Shaping a nanobody against a TNase-like protein

The target is a TNase-like domain-containing protein from Oxalobacteraceae, or possibly one domain of it: MRILLAAFLLIAPLAAHAHKVISVADGDSMTVQVGRNRLKLRLAGIDAPEIKQAFGRQARRSLRQLCSGQDAQYDAIAIDRFGRTVATVRCNGIDAGRTQVERGMAWVSARNDGTLKALETMARNSRRGLWSAQHPVAPWQFRRRTSQDATCHTGPRGGRYQWLNGRKAYGC

The starting binder is a nanobody of 116 residues: QLQLVESGGGLVQAGGSMRLSCAASGSISGYFMGWHRQAPGKQRELVAAIYDGSTYYDDSVKGRFTISRDNTKNTVYLQMNSLKVEDTAVYYCARFGPLGSPKHYWGQGTQVTVSS

In silico complex, binder last:
């Protein structure tokens, strides 16, 4: 009489660790709670307008609506020079980076299988979000111009000024 | 489960034309539909997509390939003209998930071989 002991392994689905989104800094950055620590996440492959740039606050609001106070899962890719974890992030199962591109709330900044580039092109053709602007400025171009605007210039009458938000600011 | 079945692949001489079809077992209306290809030893790449009345083409196929859809037949097409040896690949149809969803459906693929 052979007794076959079948060990039934209850394969519970390995729940991906959900992390509470504590804050959303801009259209491509957030902070999540990981155990006792806080982790800064940077959405992989996209670049949202800076907060002071046109559509910057709209891009942040879009990401806040999707992620703020919600559970997030992420797949880490790298740590950048600023100590942020570059990752794909899902808020309530929804890919945050893709959503920002589809809504016209971010530029594609890195090569992938072409999916983000296609979504950016379609958002542009449909004039969604930032693509509704007559002359959209990429965030990396904005950052370069803002760095140059910090330069102190000498005007025709000898006054010292710098460009701040497109206006002369004297006293540098 | 949505199923996607590609057809129309095969052998063609360089400069020739070929039309691929992708039959879906369910609705494609309102979905992001794409054609990807994977050449031997290369990563799979998106070559054409159609969504919300807009189209996308990779620079390597612009002006030669045309994506279209028939929502009443749940079918997506890829018309390929002026074929080059470099277009040799397995071509995959995909339905991308709704806005922001990670779920995608893929076909089995169809081989396209372009001979010189």
């Amino acid at each position: 009489m052979r007794i076959l002991l079948a060990a039934f392994l209850l394969i519970a689905p390995l729940a991906a660790h959900a992390h509470k989104v504590i804050s959303v800094a801009d259209g491509d950055s957030m902070t999540v709670q990981v155990g006792r620590n806080r982790l800064k996440l940077r959405l992989a492959g996209i670049d949202a307008p800076e907060i002071k740039q046109a559509f910057g606050r709209q891009a942040r609001r879009s990401l806040r609506q999707l992620c703020s106070g919600q559970d997030a899962q992420y797949d880490a890719i790298a740590i950048d020079r600023f100590g942020r974890t570059v990752a794909t992030v899902r808020c309530n199962g929804i890919d945050a980076g893709r959503t920002q591109v589809e809504r016209g709330m971010a530029w594609v900044s890195a090569r992938n299988d072409g999916t983000l580039k296609a979504l950016e092109t379609m958002a542009r053709n449909s004039r969604r979000g930032l693509w509704s602007a007559q002359h959209p400025v990429a965030p990396w171009q904005f950052r370069r111009r803002t760095s140059q605007d910090a330069t102190c210039h000498t005007g025709p009458r000898g006054g010292r000024y710098q460009w701040l938000n497109g206006r002369k600011a004297y006293g540098c | 489960q949505l199923q996607l079945v590609e057809s129309g692949g095969g052998l063609v001489q360089a400069g020739g034309s070929m039309r691929l079809s992708c039959a879906a077992s369910g609705s494609i209306s309102g979905y992001f539909m794409g054609w990807h290809r994977q050449a031997p030893g290369k990563q799979r790449e998106l070559v054409a997509a159609i969504y919300d009345g807009s189209t996308y083409y990779d620079d390597s196929v612009k002006g030669r390939f045309t994506i279209s859809r028939d929502n009443t037949k749940n079918t997506v097409y890829l018309q390929m003209n002026s074929l080059k040896v470099e277009d040799t690949a397995v071509y995959y149809c995909a339905r991308f998930g709704p806005l922001g969803s990670p779920k995608h459906y893929w076909g089995q693929g169809t081989q396209v071989t372009v001979s010189s």

The site is a mostly helical surface of the target, where a nonpolar patch of A118, L119 and M122 lies among the charged residues R98, E102, K117 and R128. The nanobody meets it with all three binding loops, CDR1, CDR2 and CDR3, and with its framework residue L46. Numbering runs sequentially along each chain and follows no antibody scheme. All structures and binding outcomes here are computed predictions, not measurements.

Each mutant is built from the parent sequence, the best design up to that point, and compared with it. Mutations are always in the binder.

What does F96W+G100S do in CDR3, where F96 rests on target T115 and G100 grazes target G93, I94 and D95? The pair is predicted to destabilize the complex greatly and is dropped. The mutant has no reliable placement on the target. Both mutations add bulk, so crowding is plausible, but neither can be singled out.

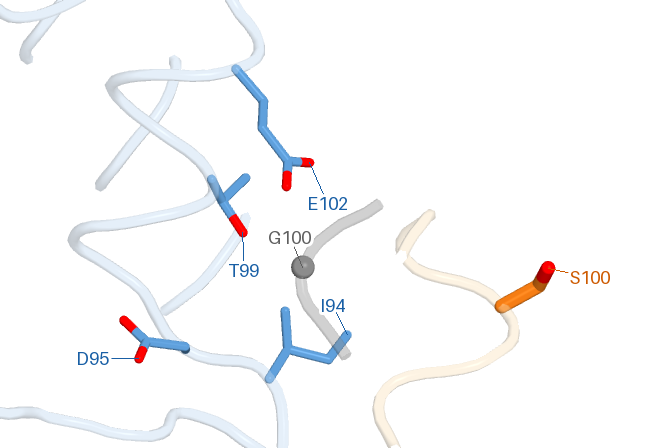
G100S is laid onto the parent's pose near target I94, D95, T99 and E102, with the old side chain gray, the new one orange and the target residues blue. Throughout, dashed lines are the polar contacts of just the one model drawn; the text counts only contacts that most of the models share.

How does Y51F+S54T fare, given that both CDR2 residues lie against target M122? The modelled interaction gets much weaker, and the parent sequence stays. No trustworthy contacts emerge. The cost could come from losing the tyrosine hydroxyl, from adding a branch close to the backbone at position 54, or from both.

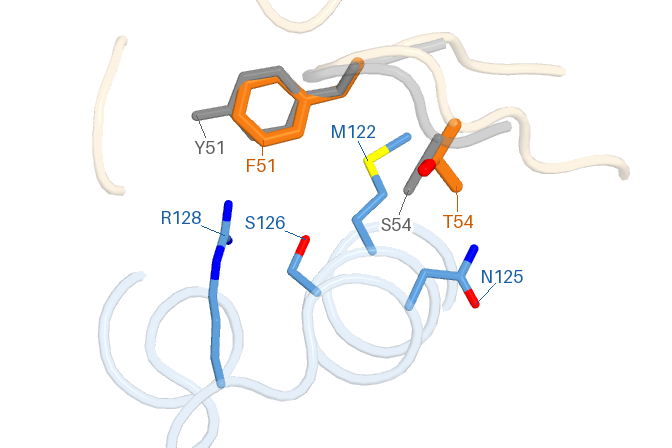
Y51F+S54T is shown with target M122, N125, S126 and R128.

What about I50L+H104Y, when I50 in CDR2 only brushes target M122 and H104 in CDR3 hydrogen bonds to target R98? This is expected to hurt badly and is set aside. The binding geometry becomes uncertain. Tyrosine may be too long to preserve the histidine's bond, though leucine could equally disturb the support for CDR2.

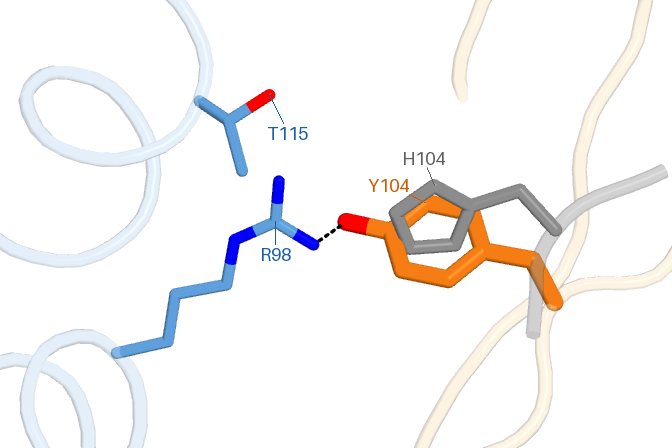
H104Y is shown with target R98 and T115.

Does F32M matter, replacing a CDR1 ring that covers target A118, L119 and M122? It is predicted to be harmless but no better, so F32 stays. Methionine keeps target L119 and M122 and gives up A118. Elsewhere, binder S54 gains a hydrogen bond to target N125, while binder L46 loses its backbone bond to target D113. A long, flexible nonpolar chain seems an adequate substitute for the ring.

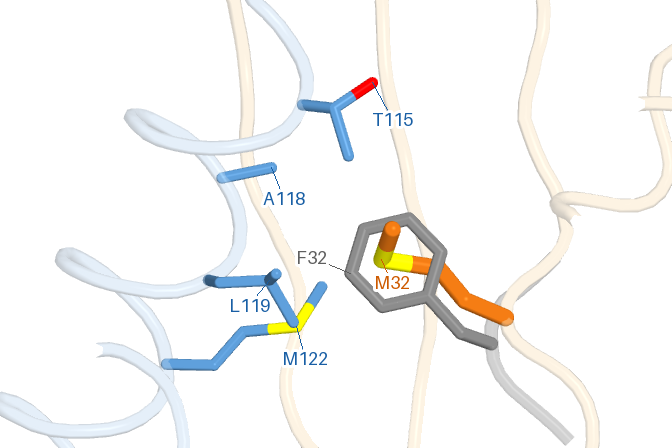
F32M appears beside target T115, A118, L119 and M122.

What happens with S54G, which removes a small CDR2 side chain touching target M122? The mutation is predicted to be very harmful and is discarded. With no dependable structure of the complex, contacts cannot explain so large an effect. One possibility is that glycine makes the CDR2 turn too flexible.

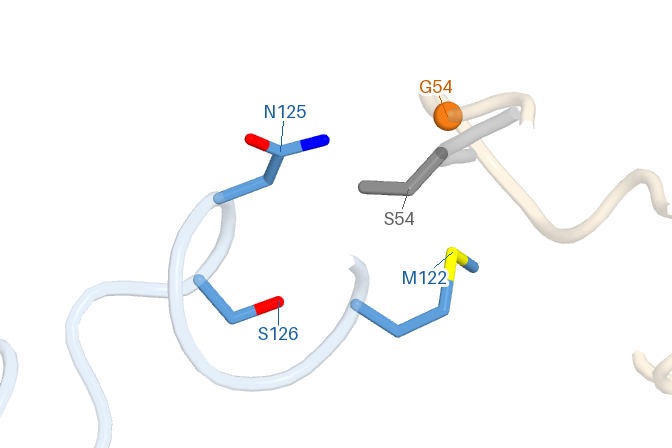
S54G is drawn with target M122, N125 and S126.

How does the complex respond to F32W+S54D, with F32 on the target's nonpolar patch and S54 on target M122? A large destabilization is predicted, so neither mutation is kept. The nanobody finds no convincing position. Tryptophan may be too large for the patch, or aspartate may bring a charge too close to it, and this mutant cannot separate the two.

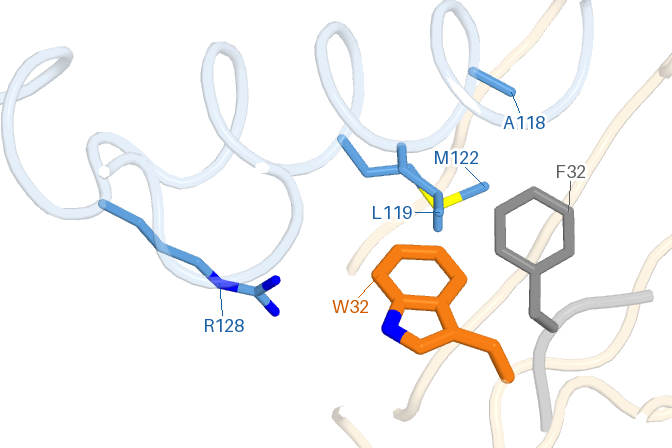
F32W is shown among target A118, L119, M122 and R128.

What follows from Y56R, where the CDR2 tyrosine lies across target K117, A118 and T121? It is expected to hurt a great deal, and Y56 remains. The new contacts cannot be read with confidence. Arginine probably suffers from lacking a broad aromatic ring, and it may also be repelled by target K117.

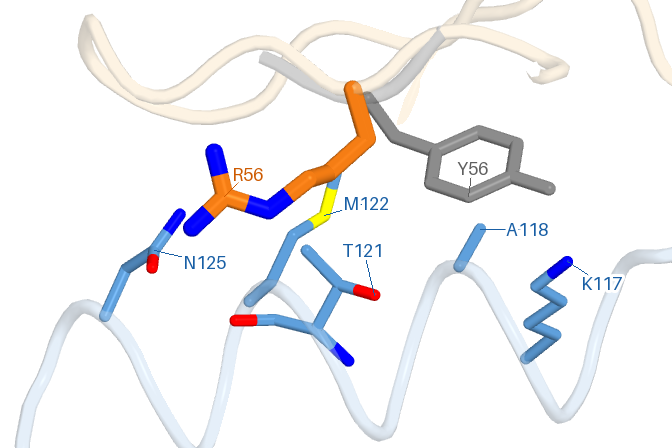
Y56R is laid onto the parent's pose beside target K117, A118, T121, M122 and N125.

And F32L, which puts leucine in place of the ring on target A118, L119 and M122? The modelled interaction gets weaker, leaving the parent sequence unchanged. No clear binding arrangement is found. Since methionine is tolerated, aromaticity seems unnecessary here, and the shorter, branched leucine may instead lack the reach or shape.

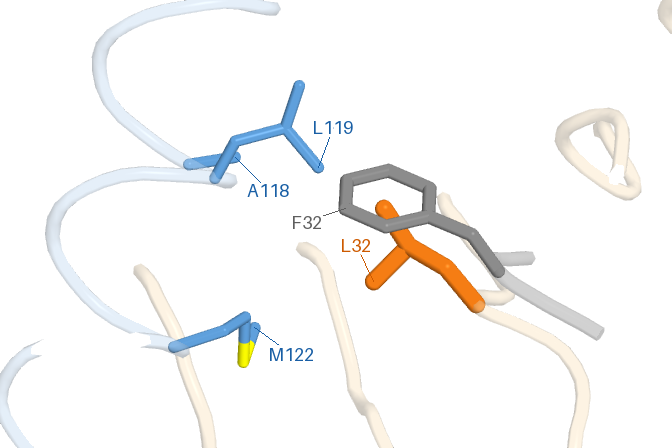
F32L appears with target A118, L119 and M122.

What does Y56W make of the tyrosine's contacts with target K117, A118 and T121? The predicted stability is about the same, and the mutation is not adopted. Tryptophan holds those contacts and adds target G114, while the backbone bond between binder L46 and target D113 disappears. The gain and loss may cancel, and either aromatic ring seems to suit this stretch of helix.

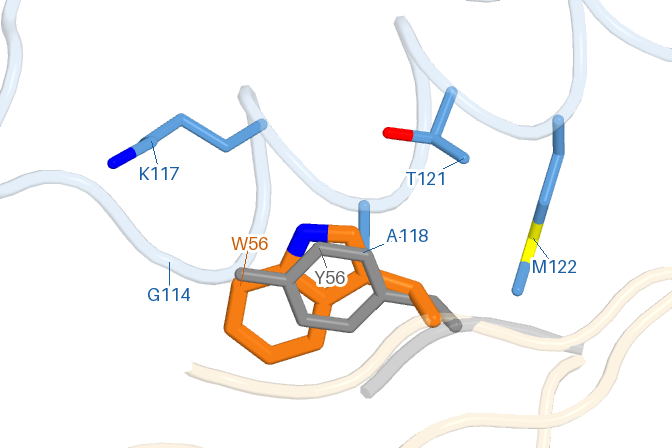
Y56W is drawn with target G114, K117, A118, T121 and M122.

What comes of H104D, at the CDR3 histidine that hydrogen bonds to target R98? It is predicted to stabilize the complex and enters the parent sequence. Aspartate forms a salt bridge with that arginine, although binder F96 loses contact with target T115. Histidine is usually neutral, so a negative charge is likely a better partner for the positive guanidinium group.

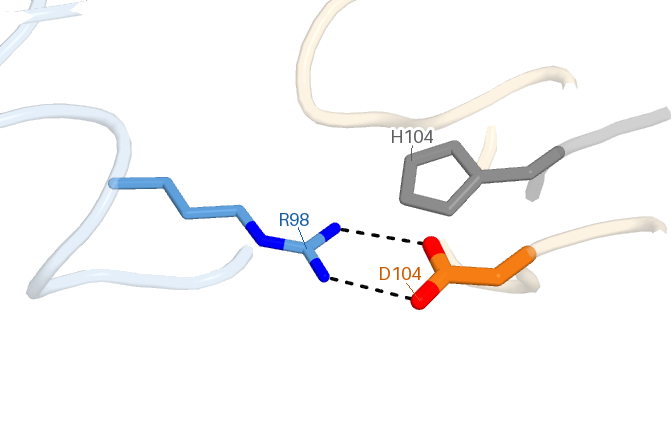
H104D is shown next to target R98.

How does F32I do in this new parent, where F32 still sits on target A118, L119 and M122? It is predicted to be harmful and is left behind. Isoleucine reaches only target L119, and binder L46 loses its backbone bond to target D113. That bond also vanishes in harmless mutants, so poorer coverage of the patch is the likelier cause.

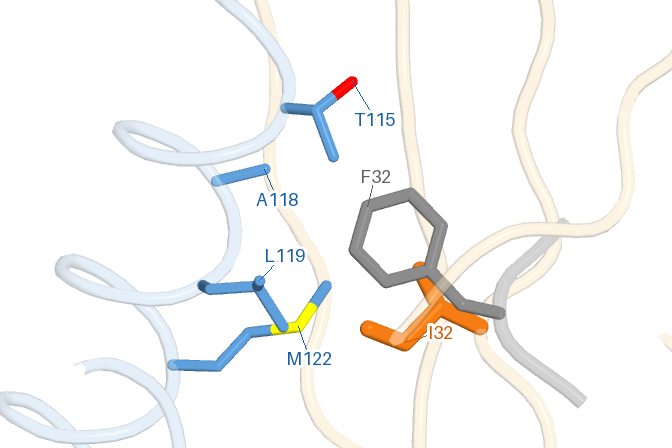
F32I appears beside target T115, A118, L119 and M122.

What is the effect of D104I, at the aspartate paired with target R98? The modelled interaction becomes far weaker, so D104 stays. Isoleucine hardly reaches the arginine, and the return of binder F96 to target T115 does not compensate. The series suggests that a salt bridge serves best here, ahead of a neutral hydrogen bond, while a hydrocarbon offers neither.

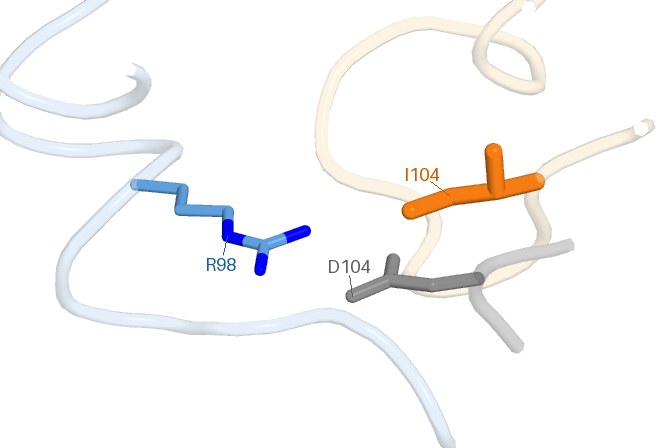
D104I is shown next to target R98.

What does S54Q bring to CDR2, where serine touches target M122? It is expected to help and is carried forward with H104D. Glutamine still lies against target M122, and now hydrogen bonds to its backbone and to target N125 and S126. Binder F32 and F96 also gain contact with target T115. The longer side chain, whose amide can both donate and accept hydrogen bonds, probably reaches a set of partners that serine cannot span.

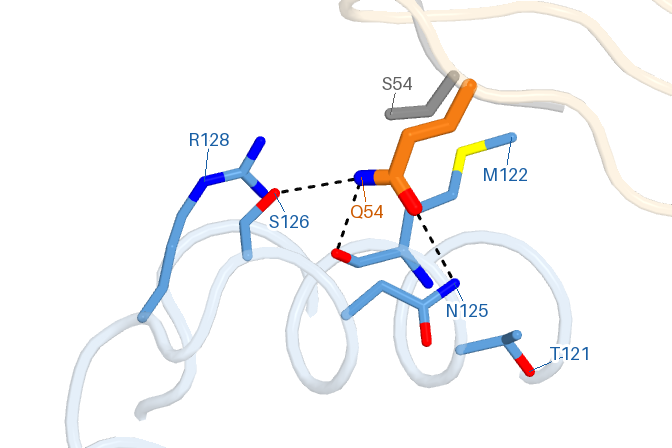
S54Q is drawn with target T121, M122, N125, S126 and R128.

How does F96I+P98L play out in CDR3, where F96 leans on target R98 and T115 and P98 has no lasting contact? The pair is predicted to be helpful, and both mutations join the parent sequence. Binder I96 touches target R98 but not T115, and binder L98 settles against target R98 and L119. The backbone of binder G97 gains a hydrogen bond to target R98, binder P102 meets target I94, and binder F32 leaves target T115. Replacing proline may free the loop to fit more closely while adding nonpolar surface, but the credit belongs to the pair.

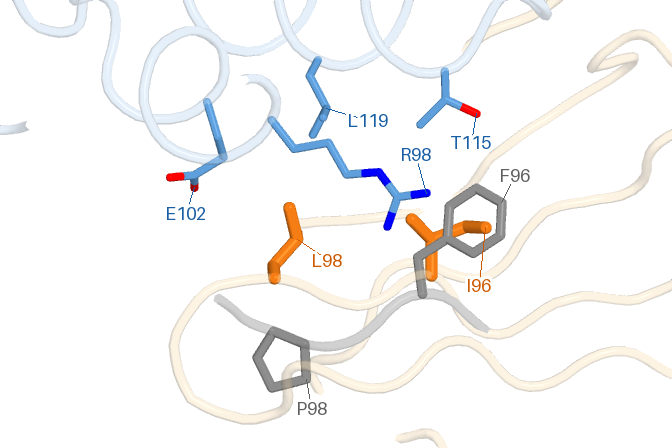
F96I+P98L is shown with target R98, E102, T115 and L119.

Does L98M alter things, now that this CDR3 leucine contacts target R98 and L119? The modelled interaction is essentially unchanged, and leucine is retained. Methionine keeps both partners and extends to target E102. Either nonpolar chain seems to fill the space, and an extra contact need not mean a gain.

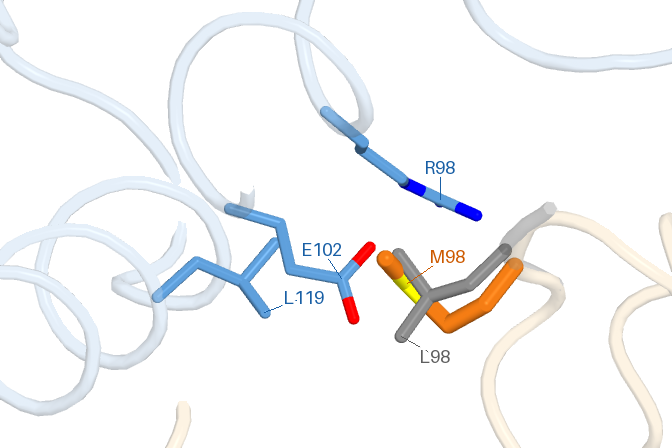
L98M appears with target R98, E102 and L119.

What of Q54N+Y56L in CDR2, where Q54 bonds to target M122, N125 and S126 and Y56 covers target K117, A118 and T121? This mutant is predicted to destabilize the complex severely and is not kept. Asparagine touches target M122 but makes none of the glutamine's hydrogen bonds, presumably because it is one carbon shorter. Leucine contacts target A118, T121 and M122 and loses K117. Either change, or both, could account for the result.

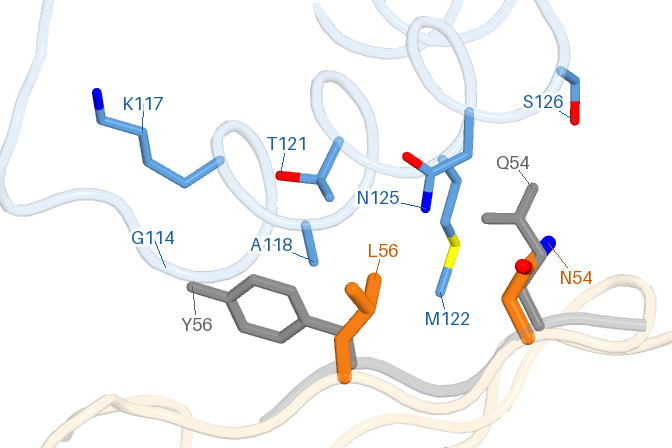
Q54N+Y56L is drawn with target G114, K117, A118, T121, M122, N125 and S126.

What happens with D52G, at the CDR2 aspartate that forms a salt bridge with target R128? It is predicted to be harmless, though without benefit, so D52 stays. Glycine makes no persistent contact with the target, and the contacts do not explain why this costs so little. Perhaps the bridge is exposed to water, which competes for both charges.

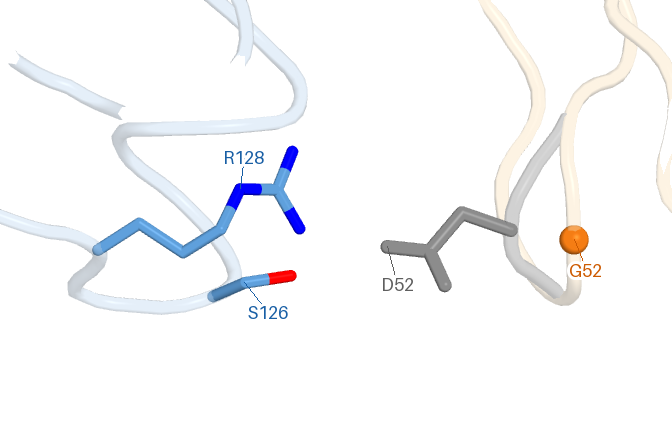
D52G is shown with target S126 and R128.

The best design overall carries S54Q+F96I+P98L+H104D. Its modelled interaction is far stronger than that of the starting nanobody, and its interface is predicted with confidence.

Its sequence is: QLQLVESGGGLVQAGGSMRLSCAASGSISGYFMGWHRQAPGKQRELVAAIYDGQTYYDDSVKGRFTISRDNTKNTVYLQMNSLKVEDTAVYYCARIGLLGSPKDYWGQGTQVTVSS

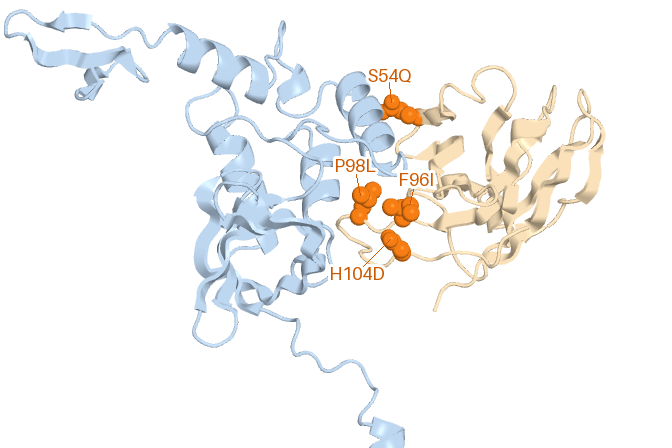
The whole final complex has the target in pale blue and the binder in pale orange, with the side chains changed by S54Q+F96I+P98L+H104D as orange spheres.

The predictions favor a binder that surrounds target R98 with CDR3. An aspartate at binder position 104 supplies the opposite charge, and the backbone of binder G97 adds a hydrogen bond. Isoleucine at 96, together with leucine or methionine at 98, provides nonpolar contact with the arginine and target L119. Binder L99 and P102 extend the interface to target I94.

Along the target helix bearing A118 to S126, the predictions favor phenylalanine or methionine at binder position 32, glutamine at 54 for its hydrogen bonds, and tyrosine or tryptophan at 56. Binder Y51 ends up against target L119 and M122 and hydrogen bonded to target E102, although it is never mutated alone. The salt bridge from binder D52 to target R128 appears dispensable.

The binder changes to avoid, as modelled, are leucine or isoleucine at 32, glycine at 54, arginine at 56 and a nonpolar residue such as isoleucine at 104. Mutations that hurt only as part of a pair remain suspects, since their separate effects are unknown.